Designing a nanobody against a bacterial plasmid stabilization protein

The site on this plasmid stabilization system protein poses a problem of mixed chemistry. Strand, loop and helix lie side by side, with hydrophobic side chains scattered among charged ones. A binder gains by covering the hydrophobic groups, but every polar group it covers loses water and needs a new partner.

Here is the target: MTFKDVYILKDAVNDLEDGKIFYDQQELGVGDYFWDSVLADMESLMIHAGIHKKSNALHQMLAKRFPYVIYYEIKNDIVYVVAVLPMRRNPVWIIKKLEERS

And here is our starting nanobody: QVQLQESGGGLVQPGGSLRLSCAASGSDYIYLELGWYRQPPGKQREWVATISLRGKINYADSVKGRFAISRDNAKNTVYLQMNDLKPEDTAVYYCNARGTSLESWGQGTQVTVSS

This is the structural model for those sequences.
Amino acid sequence: MTFKDVYILKDAVNDLEDGKIFYDQQELGVGDYFWDSVLADMESLMIHAGIHKKSNALHQMLAKRFPYVIYYEIKNDIVYVVAVLPMRRNPVWIIKKLEERS
Amino acid sequence: QVQLQESGGGLVQPGGSLRLSCAASGSDYIYLELGWYRQPPGKQREWVATISLRGKINYADSVKGRFAISRDNAKNTVYLQMNDLKPEDTAVYYCNARGTSLESWGQGTQVTVSS
Repeated sequence: MTFKDVYILKDAVNDLEDGKIFYDQQELGVGDYFWDSVLADMESLMIHAGIHKKSNALHQMLAKRFPYVIYYEIKNDIVYVVAVLPMRRNPVWIIKKLEERS
Repeated sequence: QVQLQESGGGLVQPGGSLRLSCAASGSDYIYLELGWYRQPPGKQREWVATISLRGKINYADSVKGRFAISRDNAKNTVYLQMNDLKPEDTAVYYCNARGTSLESWGQGTQVTVSS
């Protein structure tokens, strides 16, 4: 099934910026690779949305090349990316972040 | 309901400058690609410039070196700085916003370059 579009919420764009900064601090240039890789993963949701694990009304897709989770929801055949968060953060912190956005 | 609103058009002499703005309202999401198109009098709408979410920029050959596109994701706004304007730049300028598939258009703003 193909969806109408993939939209990225402002908070998810901020998450990408945070990740880019983090990876550029580790090694210059890796932040751009992080951004491009995760954005490509998000764009794949045009075809693959809905097949991923769902919890608390959000689907969760593992990023292919980085230890991040892409959280999204589906409304009216449109995919909304709500958050892009590190896999290894405190589970309480993750839950709190998602609740602030729902 | 996303609405795109252009501003900054007007009448300017050849060699002058204008700065167009286009704000997206009514949504909390950020478009993958923002751009400017223009429709000169009696002609088909033509592409001017695009800027991706990460800031990748492309220009039509006719405006390279004279126009500069930028975006402010926090304000969900795209800008077009137009310098060294020429009579052939006269057109209605339209803002465009794209997701992966669907797109939205503004109402247009008139730019007239004349003595």

Nobody has measured binding here; every structure and outcome comes from a computational prediction. Residues are numbered sequentially along each chain, without an antibody numbering scheme. Each design mutates the incumbent, the best binder so far, and is compared with it. At first that is the starting nanobody, which the model cannot place reliably on the target.

We begin with Tyr29Phe, in the binder's CDR1, and the predicted outcome for binding is a decline. The mutation removes a hydroxyl and keeps the ring. Neither version has a dependable position on the target, so there are no contacts to explain the difference.

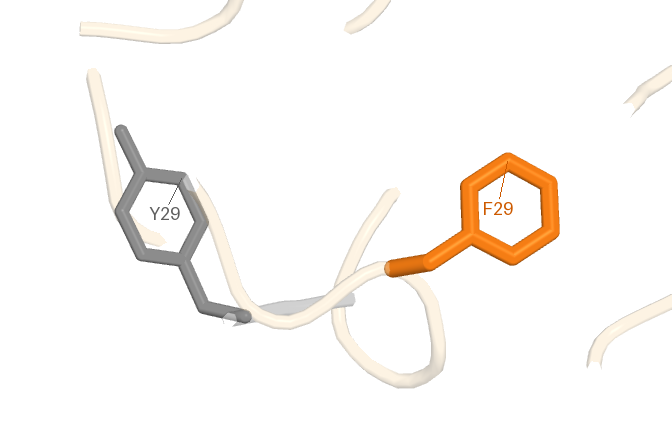
Tyr29Phe, with the old binder laid onto the new pose and no target residue near enough to draw; close-ups show old side chains in gray, new ones in orange and target residues in blue. Throughout, dashed lines are the polar contacts of just the one model drawn; the description keeps to bonds found in a majority of the models.

The Arg54Ser form, mutated in CDR2, is predicted to grip the target less tightly. A long, positive side chain becomes short and neutral, but the placement is again uncertain before and after, so we cannot point to a lost interaction.

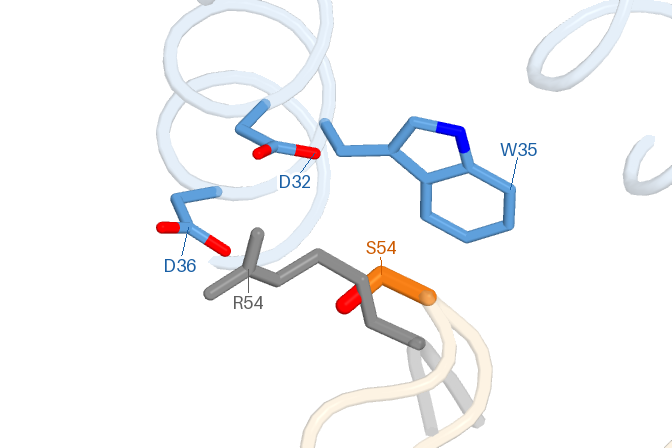
Arg54Ser, with the target's Asp32, Trp35 and Asp36.

If Thr100Ile is engineered into CDR3, the target is expected to find the binder a tighter partner. A well-defined complex now appears. The backbone of Ile100 hydrogen bonds to the target's Asp5, and its side chain rests against Val6, Glu43 and Met46. Replacing a hydroxyl with hydrocarbon plausibly suits that largely greasy patch. This design becomes the incumbent.

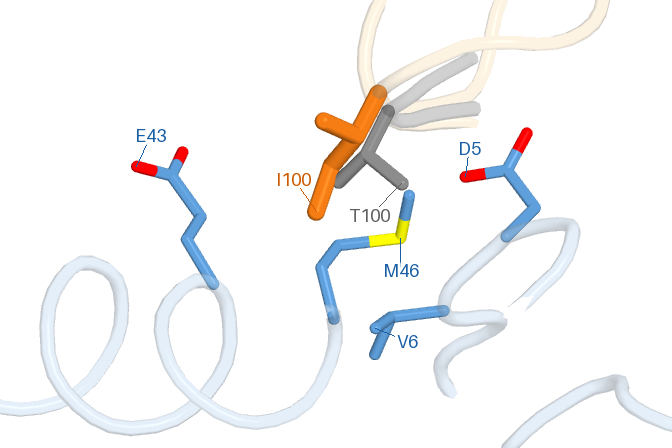
Thr100Ile, with the target's Asp5, Val6, Glu43 and Met46.

The modeled complex suggests that Ile30Val + Tyr31Pro + Ile100Thr + Ser101Arg loosens binding. In CDR1, Val30 keeps isoleucine's backbone bond with the target's Ile8 and its packing against Lys10 and Val13, while position 31 has no lasting contact either way. In CDR3, Thr100 keeps its neighbors and adds a hydrogen bond to the target's Asp5, and Arg101 reaches Met46. These contacts do not explain the decline, and we cannot blame any single mutation.

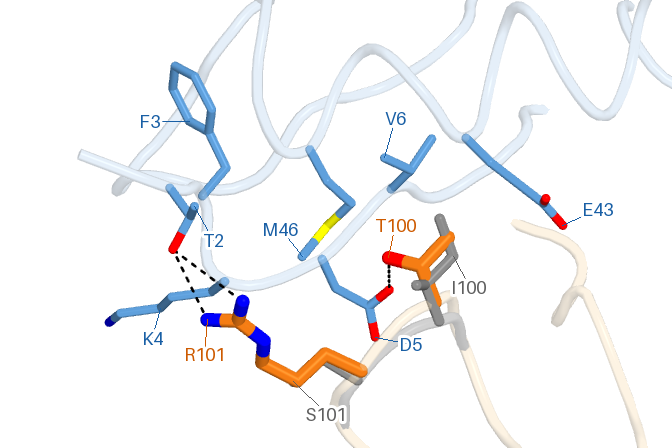
Ile100Thr + Ser101Arg, with target residues including Asp5, Val6, Glu43 and Met46.

Tyr29His is predicted to be roughly neutral for binding. Tyrosine lies against the target's Tyr7, Leu9 and Tyr80; the smaller histidine keeps only Tyr7, and the binder's Asp28 loses its backbone bond with Lys10. Those extra contacts seem to count for little here, and the incumbent stays.

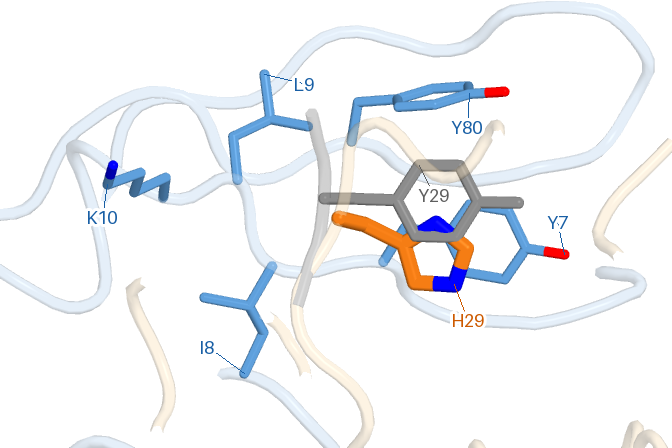
Tyr29His, with target residues including Tyr7, Leu9 and Tyr80.

Next we make Leu53Ile, in CDR2, and the computed outcome is an improvement. Leucine sits against the target's Val13 and Trp35, whereas isoleucine, branched nearer the backbone, only grazes those two and Ile8. The binder's Leu32 also loses touch with Ile8. The thinner packing does not account for the gain, but this is our new incumbent.

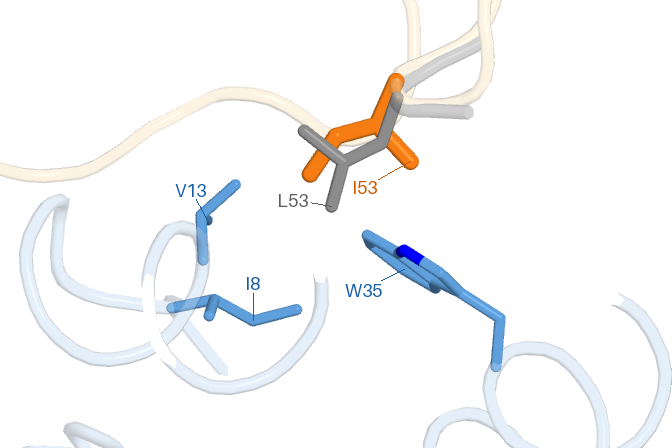
Leu53Ile, with the target's Ile8, Val13 and Trp35.

The Ile53Leu + Ile57Thr + Gly99Asn + Ser101Arg form is predicted to grip more tightly. Leu53 restores the packing against the target's Val13 and Trp35, and position 57 stays clear of the interface. In CDR3, where glycine only brushed the target's Asp5, Asn99 packs against it and hydrogen bonds both to it and to the backbone of Val6. Arg101 keeps serine's backbone bond to Asp5 and adds contact with Met46. Elsewhere, the binder's Leu102 trades the target's Lys4 for Tyr7, and its Tyr29 leaves Tyr80. The richer CDR3 network may well help, though the credit belongs to the set, and all four mutations carry forward.

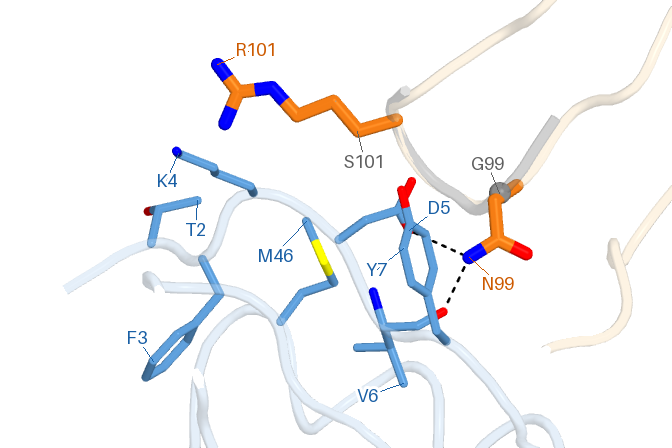
Ser101Arg + Gly99Asn, with target residues including Asp5, Val6, Tyr7 and Met46.

Put Tyr29Ile into this binder, and the target is expected to find it a far looser partner. Tyrosine was touching the target's Tyr7 and Leu9; with isoleucine, the model no longer settles on a complex. That leaves the cause unclear.

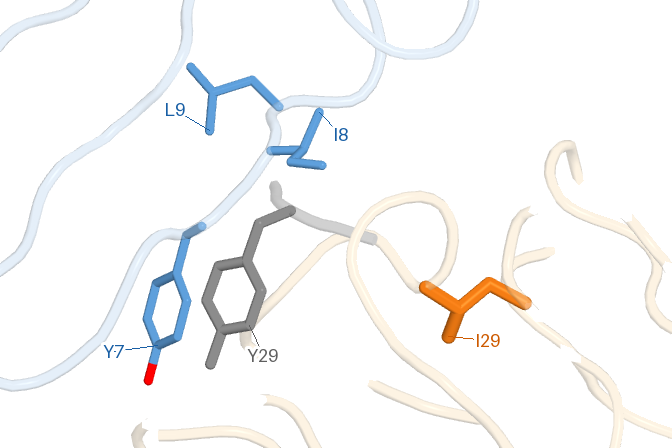
Tyr29Ile, laid onto the earlier design's pose, with the target's Tyr7, Ile8 and Leu9.

The model suggests that Leu53Tyr greatly loosens binding. The ring still meets the target's Val13 and Trp35, but the binder's Ile30 loses Lys10, and Asn99 loses its hydrogen bond and packing with Asp5. Perhaps the larger side chain shifts the binder enough to disturb the other loops.

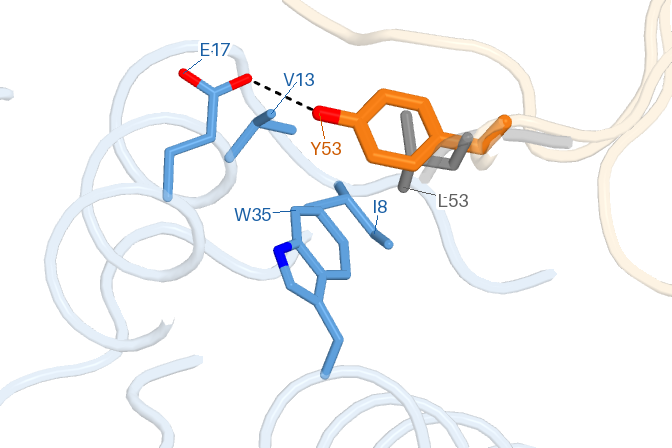
Leu53Tyr, with the target's Ile8, Val13, Glu17 and Trp35.

Leu53Phe is predicted to be strongly unfavorable for binding. Leucine's fit against the target's Val13 and Trp35 gives way to a complex too uncertain to read. Phenylalanine has no hydroxyl, so the ring itself is the likely trouble with both aromatics.

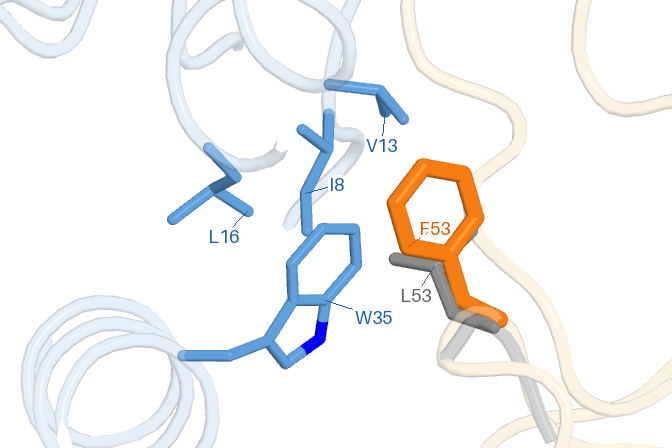
Leu53Phe, laid onto the earlier design's pose, with the target's Ile8, Val13, Leu16 and Trp35.

We now make Tyr31Pro, and the predicted outcome is a large improvement. Neither residue holds a steady contact with the target, but the neighboring Leu32 gains the target's Ile8, while the binder's Leu102 lets go of Tyr7. Proline restricts the backbone, so it may hold CDR1 in a shape that suits the site. It was also in an earlier losing combination, which shows how little a group reveals about one member. This design takes over as incumbent.

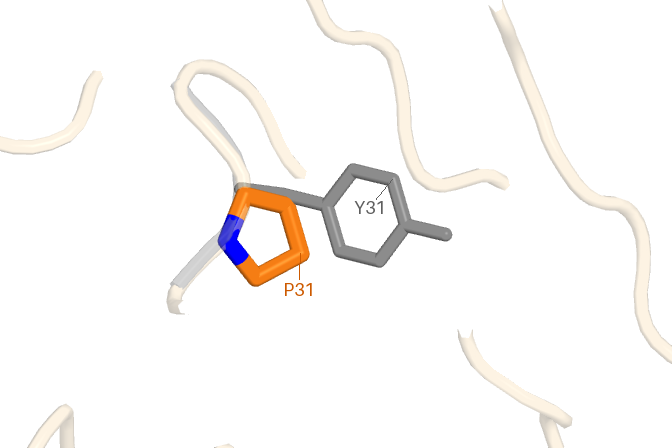
Tyr31Pro, with no target residue near enough to draw.

The Ile30Val + Leu53Tyr + Ile100Val + Leu102Phe form is predicted to grip much less tightly. Val30 keeps its contacts, Tyr53 adds the target's Glu17, and Phe102, in CDR3, adds Lys4 while staying on Asp5. The binder's Leu32 gains Leu39. However, the shorter Val100 loses the target's Val6 and Glu43, and hydrogen bonds vanish from framework Ala74 to the target's Lys10 and from Asn99 to Asp5. Tyr53 is a suspect, having fared badly alone, but the others may contribute.

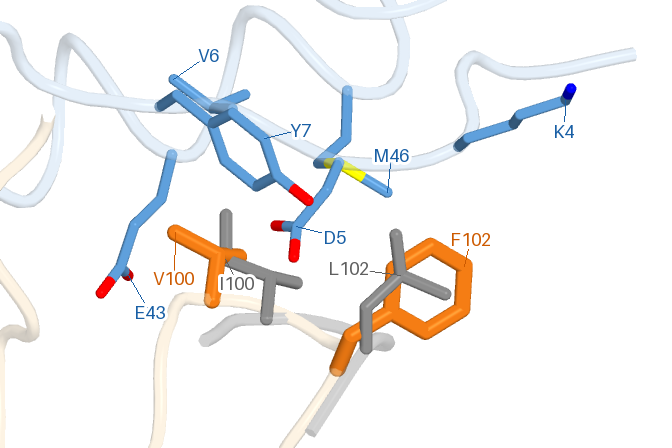
Ile100Val + Leu102Phe, with target residues including Lys4, Asp5, Val6, Glu43 and Met46.

With Arg54Leu engineered in, the target is expected to find the binder a looser partner. Arginine lies along the target's Asp32 and Trp35 and forms salt bridges with Asp32 and Asp36. Leucine keeps Trp35 and picks up Lys20, but it cannot pair with the acids, which probably explains the loss.

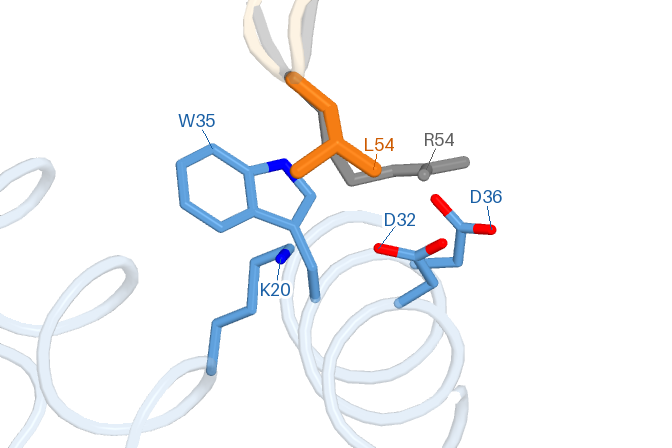
Arg54Leu, with the target's Lys20, Asp32, Trp35 and Asp36.

The modeled complex suggests that Arg54Tyr loosens binding sharply. Tyrosine touches the target's Trp35 and hydrogen bonds to Asp36, and the binder's Tyr29 gains Leu9, but both salt bridges are gone. A neutral hydrogen bond seems a poor substitute for a positive charge beside these aspartates.

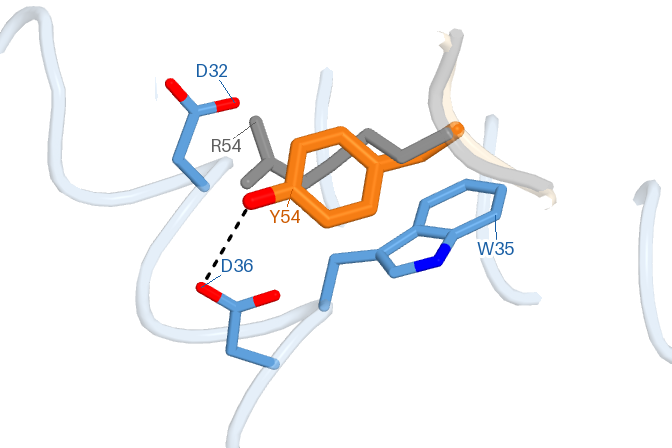
Arg54Tyr, with the target's Asp32, Trp35 and Asp36.

Leu53Phe, now alongside Pro31, is computed to be strongly unfavorable. This time we can read the complex. The ring meets the target's Val13 and Trp35 as leucine did, and the binder's Arg54 gains packing with Asp36, but Leu32 comes away from Ile8. Again, bulk here appears to disturb the fit elsewhere.

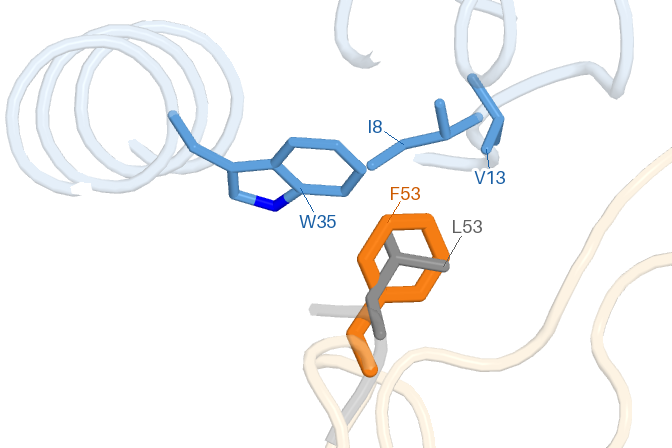
Leu53Phe, with the target's Ile8, Val13 and Trp35.

We make Arg101Leu, and the predicted outcome is a decline. Leucine preserves the backbone bond to the target's Asp5 and the contact with Met46, but loses the hydrogen bond that arginine makes to Thr2 in this incumbent. Arginine's polar tip seems to matter as well as its hydrocarbon stem.

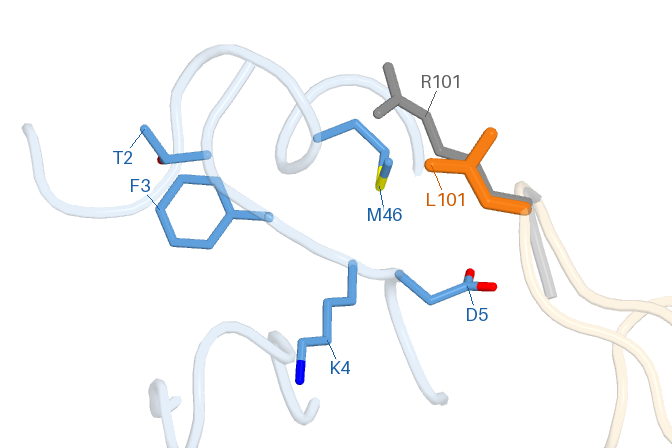
Arg101Leu, with target residues including Thr2, Asp5 and Met46.

The Tyr29Ile form of this incumbent is predicted to grip about as tightly. Tyrosine now touches only the target's Tyr7; isoleucine keeps that and adds Tyr80. The same mutation was very costly before Pro31 arrived, so a stiffer loop may depend less on this side chain. The incumbent stays.

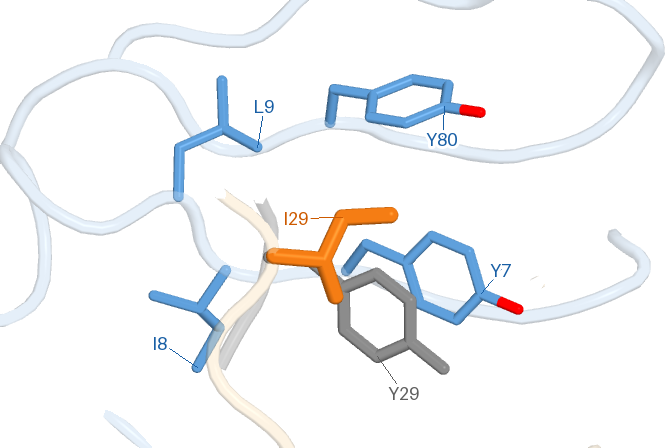
Tyr29Ile, with the target's Tyr7, Ile8, Leu9 and Tyr80.

If Ile30Thr is introduced, the target is expected to find the binder a much looser partner. The backbone bond with the target's Ile8 and the contact with Val13 survive, but packing against Lys10 goes, and the target's Tyr7 exchanges the binder's Asn99 for Leu102. A short, polar side chain probably covers Val13 and the lysine's hydrocarbon stem poorly.

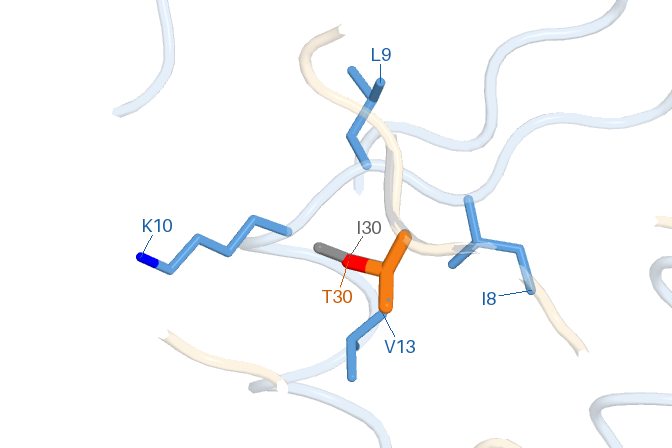
Ile30Thr, with the target's Ile8, Leu9, Lys10 and Val13.

The best design overall carries Tyr31Pro + Ile57Thr + Gly99Asn + Thr100Ile + Ser101Arg. It is predicted to bind far better than the start, with an interface the model is confident in.

Its sequence is: QVQLQESGGGLVQPGGSLRLSCAASGSDYIPLELGWYRQPPGKQREWVATISLRGKTNYADSVKGRFAISRDNAKNTVYLQMNDLKPEDTAVYYCNARNIRLESWGQGTQVTVSS

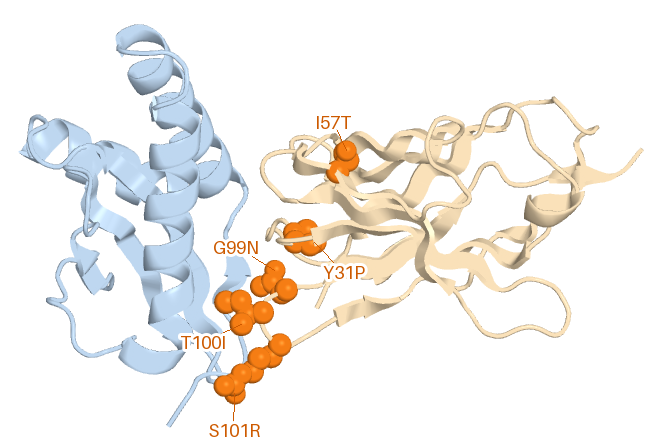
The whole final complex, with the target in pale blue, the binder in pale orange and the side chains that differ from the start as orange spheres.

So what does this target want? The predictions favor a binder anchored by backbone hydrogen bonds. Binder positions 28 and 30 pair with the backbone of the target's Lys10 and Ile8, framework Ala74 reaches Lys10, and positions 100 to 102 gather around Asp5. Asparagine at 99 adds to that network, although it was never tested alone.

Around those bonds, the predictions favor aliphatic side chains: isoleucine at 30 against the target's Lys10 and Val13, isoleucine at 100 against Val6, Glu43 and Met46, and leucine or isoleucine at 53 beside Val13 and Trp35. They favor arginine at 54 for the target's Asp32 and Asp36, and at 101 for Thr2 and Met46. Proline is preferred at 31, apparently for loop shape, and with it in place position 29 accepts tyrosine or isoleucine.

They argue against aromatic rings at 53, threonine at 30 or 100, and neutral replacements for either arginine, even when the substitute still touches much the same part of the target.